Target, an archaeal HAD family hydrolase (possibly a single domain of it): MDGTLLDNERYETQFWMRDVPEHAARVTGKKRLKARMRLLVKKHAGKSDWYRPEFFLRELGVPKADVRSLVRKNIGLVKPLPWAHRTLAKLRKKHRLVLLTNSVDYVAEEKLKHAKLGKYFSRVFTLDSAGFKGELATFKKVLRAIRAKPEKCVFFTDVSFEAKVARSLGIKTHVVKSFSKTLPASLKRMPA

Starting minibinder, 64 residues: MEVYIDDDDDDDDDEDRRAAAFLAAIMYEAGLGPSLLIVPDDDSTVKDIMRILREVLEERLRRQ

Folding the sequences together gives this model.
């Protein structure tokens, strides 16, 4: 959850680094859970548990939590760009759009409901339904489920090790880094 | 750690890099992350994907 592009990740920072450890502190009475959360995030980076809110809550002393309500608490920080609908609608006219996320099902569901973008995706694959994108088996499962040849697909990601996995199957892949530095700031101020 | 210098191929042109960044920004600001798999109908659709993205980005920038 740390990186040079995080200025646009206000919700992700709020949820993982504030909402989760603050909830755990309120429930358990323990101190320094934000600092403990930072250590846990660093320790589990690059592993599937890194994407599981229930894993971190359990590690912080909350083995049973209403995680969906916690996801919703600050979901209003997620602000889809107004031109997202136009772009995805145009792409969908000729292409199947398949969402691959390392998020668990309930997180993906809440984000898609809030963004109102779910209608553009023919399929949504999550950590629960397909697996971790660091694994070759995850992409093989996805390709089989959508009946697609890897050389016919294009994959977009900001994670180099995901790109290496996809490319090993013959999937043309674009790795996007520093996109907030690449695009003009005026895109962030577009009126609805 | 999320940021990494891309050591993979391509002398990709700046227009393609911007088009991919535009798509990533759309997905990112929607809270979905930038990971998207697009399944085109034929081999020529990679160019069509990039063309659509460039056109929408250019239109948006002109309406500033």
């Amino acid at each position: 959850m740390d990186g040079t592009l995080l200025d646009n990740e206000r919700y992700e920072t709020q949820f993982w680094m504030r909402d989760v450890p603050e909830h755990a502190a309120r429930v358990t009475g323990k101190k320094r859970l934000k600092a403990r959360m930072r250590l846990l995030v660093k320790k589990h980076a690059g592993k599937s548990d890194w994407y599981r809110p229930e894993f971190f809550l359990r590690e912080l002393g909350v083995p049973k939590a209403d995680v969906r309500s916690l996801v919703r608490k600050n979901i209003g920080l997620v602000k889809p760009l107004p031109w997202a609908h136009r772009t995805l609608a145009k792409l969908r006219k000729k292409h199947r759009l398949v969402l691959l996320t390392n998020s668990v099902d309930y997180v993906a569901e809440e984000k898609l409901k809030h963004a109102k973008l779910g209608k553009y995706f023919s399929r949504v694959f999550t950590l629960d339904s397909a697996g971790f994108k660091g694994e070759l088996a995850t992409f093989k499962k996805v390709l089989r489920a959508i009946r697609a040849k890897p050389e016919k697909c294009v994959f977009f990601t900001d994670v180099s090790f995901e790109a290496k996995v996809a490319r090993s199957l013959g999937i043309k892949t674009h790795v996007v880094k520093s996109f907030s530095k690449t695009l003009p700031a005026s895109l962030k101020r577009m009126p609805a | 750690m999320e940021v990494y210098i891309d050591d993979d191929d391509d002398d990709d042109d700046d227009e393609d890099r911007r088009a991919a960044a535009f798509l990533a920004a759309i997905m990112y600001e929607a809270g979905l992350g930038p990971s998207l798999l697009i399944v085109p109908d034929d081999d020529s659709t990679v160019k069509d994907i990039m063309r659509i993205l460039r056109e929408v980005l250019e239109e948006r920038l002109r309406r500033q």

The site combines the target's strands, around Arg96 to Leu100 and Val154 to Phe156, with helices bearing Trp83, Leu91, Phe179 and Leu187. The binder pairs a short strand with the target's strands and packs two helices nearby. All structures and binding outcomes here come from computational prediction, with no experimental measurement. Each step alters the best design so far, called the template.

Step 1 is E29R/V46E. Glu29, in the binder's first helix, touches target Asn8 and Leu81, while Val46, in the second, contacts target Val154 and Lys172. The pair is predicted to improve binding greatly and becomes the template. Arg29 hydrogen bonds to the target backbone at Thr4 and Lys79, and Glu46 keeps valine's contacts while adding a hydrogen bond to target His174. Longer polar side chains probably reach partners the originals miss, though neither change is tested alone.

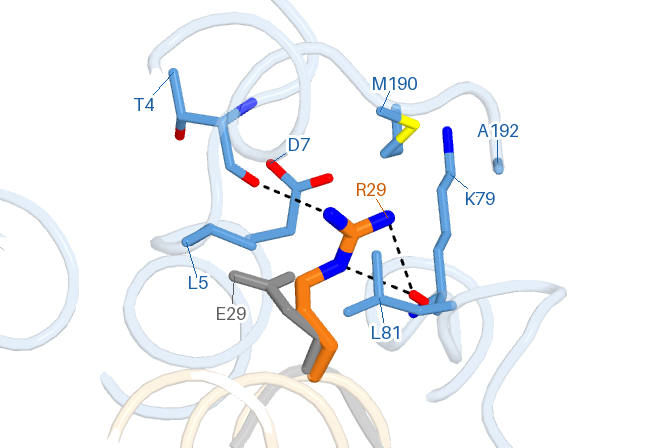
E29R near target Thr4, Lys79 and Leu81, with the old side chain gray, the new one orange and target residues blue. These views use one predicted model apiece and draw its polar contacts as dashes; a bond that most other predictions lack is treated as absent in the text.

Step 2, L23F/L32K, replaces first-helix Leu23, which rests on target Phe156, and loop residue Leu32, which lies among target Leu99, Lys111, Leu112 and Phe121. The variant is a far poorer predicted binder. The pose shifts, leaving Lys32 by target Trp16, Trp50 and Tyr51 and Phe23 only grazing Trp50. A charge in a largely hydrophobic pocket, or extra bulk at position 23, could be responsible.

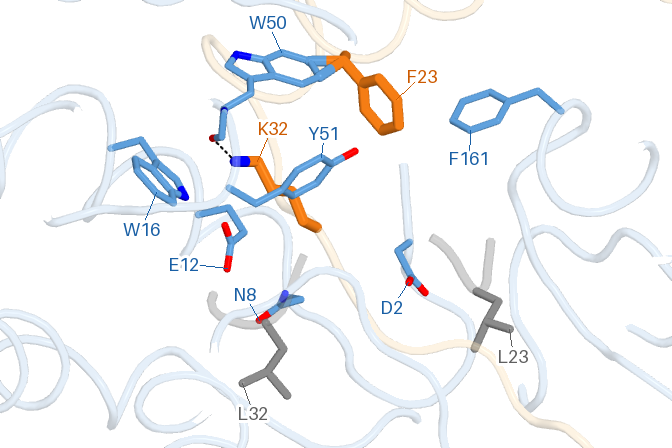
L32K and L23F near target Trp16, Trp50 and Tyr51, with the old binder superposed on the new pose.

In step 3, A21P/I49Q, the original first-helix Ala21 touches target Thr182 and Leu183, and second-helix Ile49 touches target His95, Val154 and Phe156. The result is far inferior by the score, and no reliable binding arrangement emerges. Proline may disrupt the helix, and glutamine brings a polar amide to a mostly nonpolar patch.

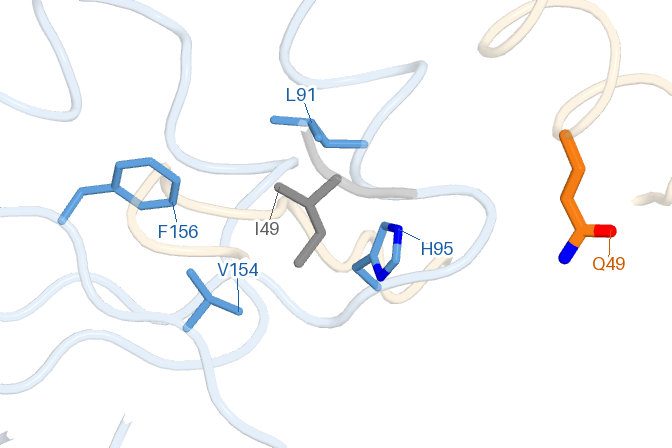
I49Q with target Leu91, His95, Val154 and Phe156, the variant overlaid on the earlier pose.

Step 4 changes only that same isoleucine, with I49T. This is predicted to impair binding severely. Thr49 retains target Phe156 but loses His95 and Val154, suggesting that a smaller side chain bearing a hydroxyl suits this patch poorly.

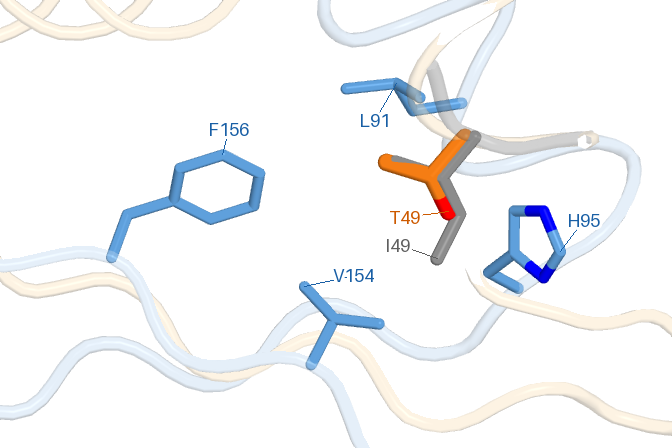
I49T with target Leu91, His95, Val154 and Phe156.

Step 5, L23R/Q64E, alters the leucine against target Phe156 and the binder's terminal glutamine, which touches target Met190. By the score the variant is far inferior, and it cannot be placed on the target with confidence. Burying arginine's charge is a plausible cause, although Glu64 may contribute.

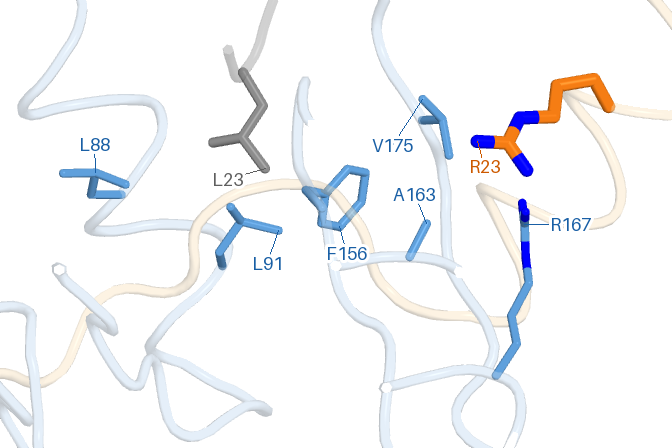
L23R with target Leu88, Leu91 and Phe156, the variant overlaid on the earlier pose.

Step 6 makes two first-helix changes, R18S/F22W. Arg18 only brushes target Thr182 and Leu183, whereas Phe22 sits against target Trp83 and Leu187. A poorer predicted binder results. Ser18 stays marginal, and Trp22 keeps Trp83 but loses Leu187. The larger ring may fit less well, or serine may weaken the helix.

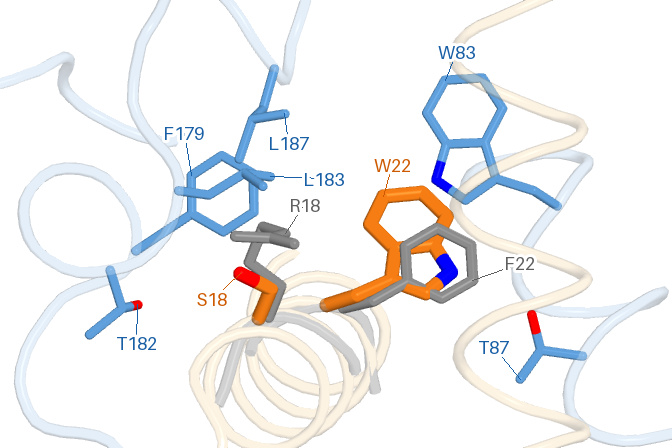
F22W and R18S with target Trp83, Thr182, Leu183 and Leu187.

Step 7 is Y4E, in the binder's N-terminal loop, where Tyr4 has had no stable target contact since step 1. The variant is superior by the score and becomes the template. Glu4 also has no lasting partner. Binder Ala25 regains contact with target Phe179, but the contacts offer no clear explanation.

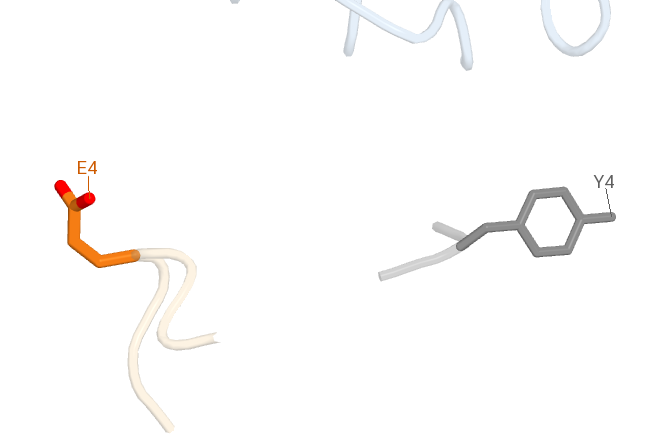
Y4E, with the old binder superposed on the new pose and no target residue near enough to show.

Step 8, A20G/L61R, involves both helices: Ala20 lies on target Phe156, and Leu61 on target Pro184 and Leu187. Together the changes are predicted to impair binding greatly. Gly20 scarcely reaches the target, Arg61 holds no contact, and binder Ala21 loses target Thr182 and Leu183. Lost nonpolar packing and glycine's low helix propensity are both likely factors.

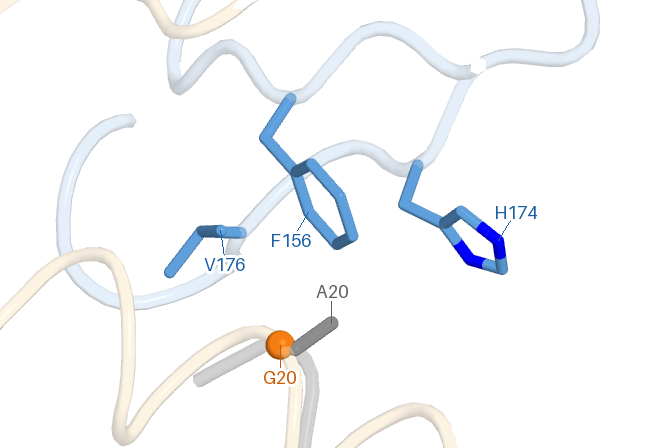
A20G with target Phe156, His174 and Val176.

Step 9 applies I49N to the isoleucine contacting target His95, Val154 and Phe156. The design is a much poorer predicted binder, with no dependable pose. Asparagine is near isoleucine in size, so its polarity is the likelier problem, consistent with the threonine and glutamine variants.

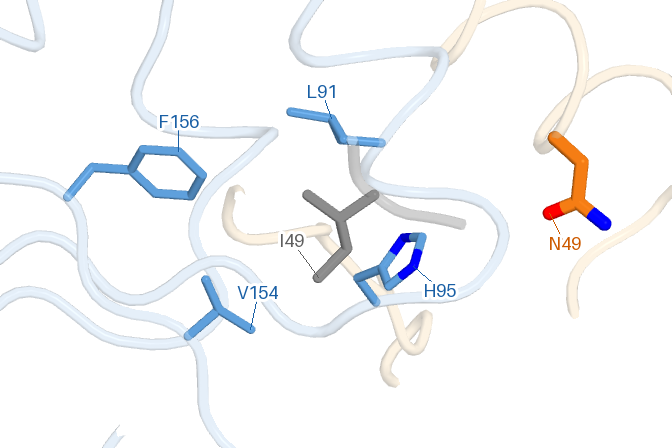
I49N with target Leu91, His95, Val154 and Phe156, the variant overlaid on the earlier pose.

Step 10 is L36I/L61F. Leu36, in the binder's strand, touches target Phe121 and pairs with the backbone of Phe156, while Leu61 contacts target Pro184 and Leu187. The variant is inferior by the score. Ile36 keeps both interactions and adds packing on Phe156, but Phe61 finds no steady partner and binder Leu32 loses target Phe121. Either altered branching at 36 or lost packing at 61 could account for this.

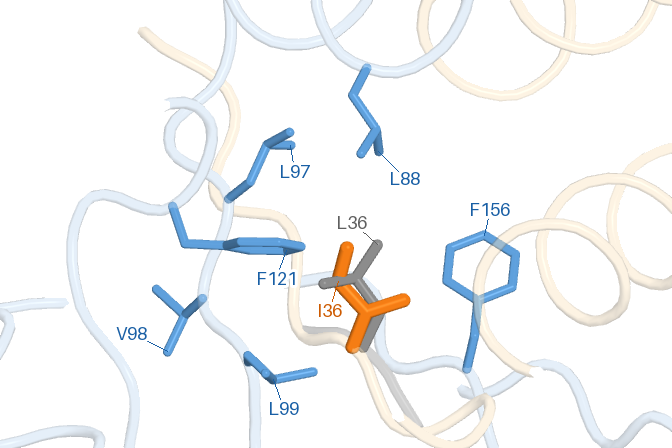
L36I with target Leu97, Leu99, Phe121 and Phe156.

Step 11, I5V/S35N, changes two loop residues. Ile5 has no persistent target contact, and Ser35, just before the strand, hydrogen bonds to target Lys133 and Glu162 and touches Phe155. This combination is predicted to improve binding and is carried forward. Val5 remains free, while Asn35 keeps the Lys133 bond and forms backbone hydrogen bonds with target Leu100 and Phe156. Extended strand pairing is the likely benefit, though the two changes are not separated.

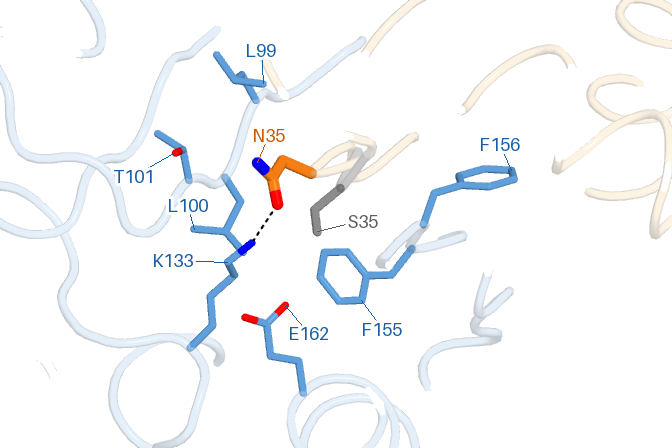
S35N with target Leu100, Lys133, Phe155, Phe156 and Glu162.

Step 12 introduces L36Y, where leucine now touches target Leu97 and Phe121 and pairs with the Phe156 backbone. Binding is predicted to be strongly impaired. Tyr36 preserves the pairing but packs against Leu99 and Phe156 instead, and binder Leu32 loses target Leu99 and Phe121. The ring probably crowds a space the two leucines share.

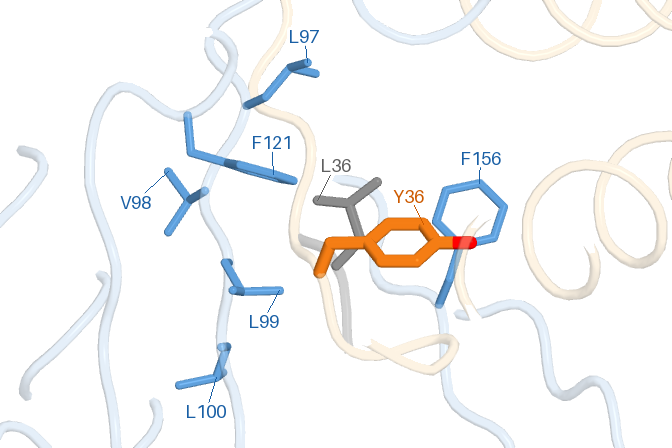
L36Y with target Leu97, Leu99, Phe121 and Phe156.

In step 13, I38V/M50L, strand residue Ile38 starts out against target His95, Leu97 and Phe156, paired with the Val154 backbone, and second-helix Met50 touches target His174. The variant proves far inferior by the score. Both replacements keep those partners, yet binder Asn35 loses its backbone bond to target Phe156. Shorter side chains may loosen the fit, but the contacts explain little of so large an effect.

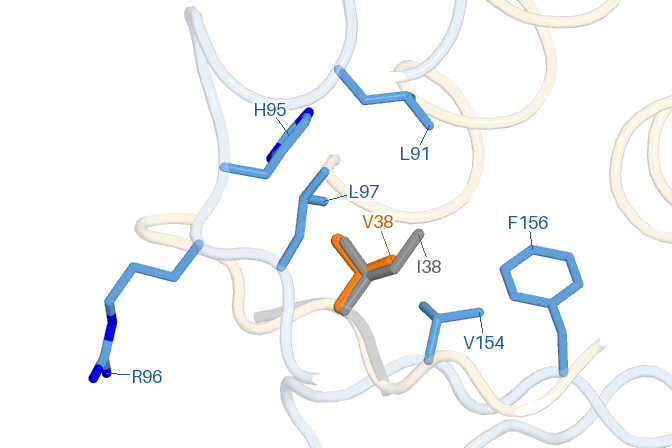
I38V with target His95, Leu97, Val154 and Phe156.

Step 14 is P40L/I49V. Pro40, at the end of the binder's strand, touches target His95, and Ile49 now contacts target His95 and Val154. Predicted binding is essentially unchanged, so the template stays. Leu40, which has the backbone NH that proline lacks, pairs with target Lys152, while binder Asp41 loses its backbone bond to target Lys94. Val49 packs on His95 and Phe156. A nonpolar residue appears acceptable at 49, although Leu40 could be masking a cost.

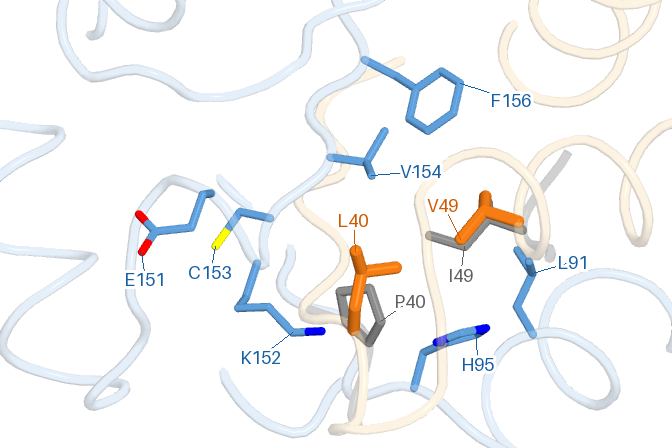
P40L and I49V with target His95, Lys152, Val154 and Phe156.

Step 15, N35I/D41Q, changes the loops flanking the strand. Asn35 hydrogen bonds to target Lys133 and the backbones of Leu100 and Phe156, and Asp41 pairs with the backbone of target Lys94. The outcome is a far poorer predicted binder. Ile35 and Gln41 still touch the target, but all these hydrogen bonds disappear, which suggests that packing cannot replace pairing at the strand's ends.

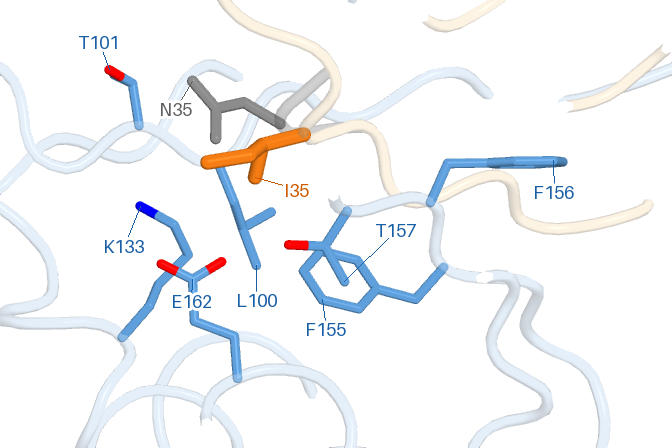
N35I with target Leu100, Lys133, Phe155 and Phe156.

Step 16 is R60Y, late in the second helix, where arginine lies against target Trp83. The variant is a better predicted binder and becomes the template. Tyr60 contacts both Trp83 and Leu187, and binder Met50 and Leu53 regain target Phe156. An aromatic ring probably covers this hydrophobic surface better than a flexible, charged chain.

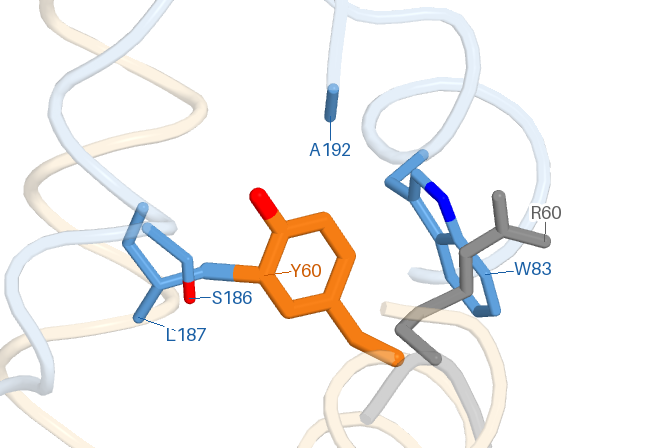
R60Y with target Trp83, Ser186 and Leu187.

The best design overall carries Y4E/I5V/E29R/S35N/V46E/R60Y. It is far superior to the start by the score, and its interface is predicted with confidence.

Final sequence: MEVEVDDDDDDDDDEDRRAAAFLAAIMYRAGLGPNLLIVPDDDSTEKDIMRILREVLEEYLRRQ

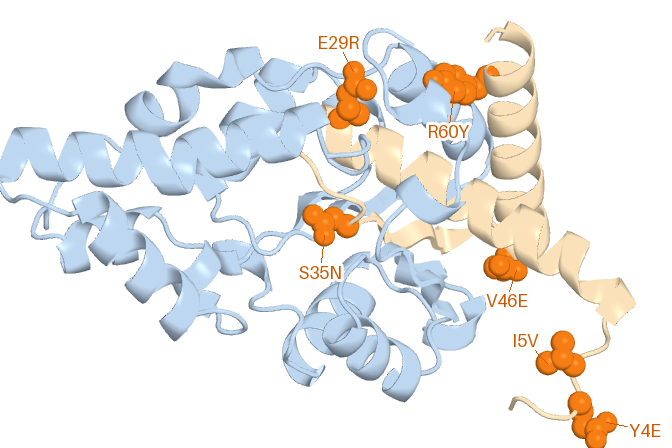
The final complex, with the target pale blue, the binder pale orange and side chains differing from the start as orange spheres.

For this target, the predictions favor a binder strand hydrogen bonded to target backbone on both sides, through binder residues 35 to 39 and 41. Asn35 suits its entrance and also reaches target Lys133. Around the strand they favor closely fitted aliphatic side chains: binder Leu32 and Leu36 by target Phe121, Ala20, Leu23 and Ile38 by target Phe156, and Ile49, or possibly valine, by target His95. Binder Phe22 and Tyr60 supply aromatic cover near target Trp83 and Leu187. Long polar residues fit the margins, with binder Arg29 bonding to the backbone of target Lys79 and Glu46 engaging target Lys172 and His174.

The clearest changes to avoid are polar residues at binder position 49 and tyrosine at 36. With less certainty, since they appear only in paired changes, the predictions also disfavor positive charge at 23 or 32, phenylalanine at 23, glycine or proline in the first helix, shortening Ile38 or Met50, replacing Leu61 with arginine or phenylalanine, and substitutions that cost the strand its end hydrogen bonds.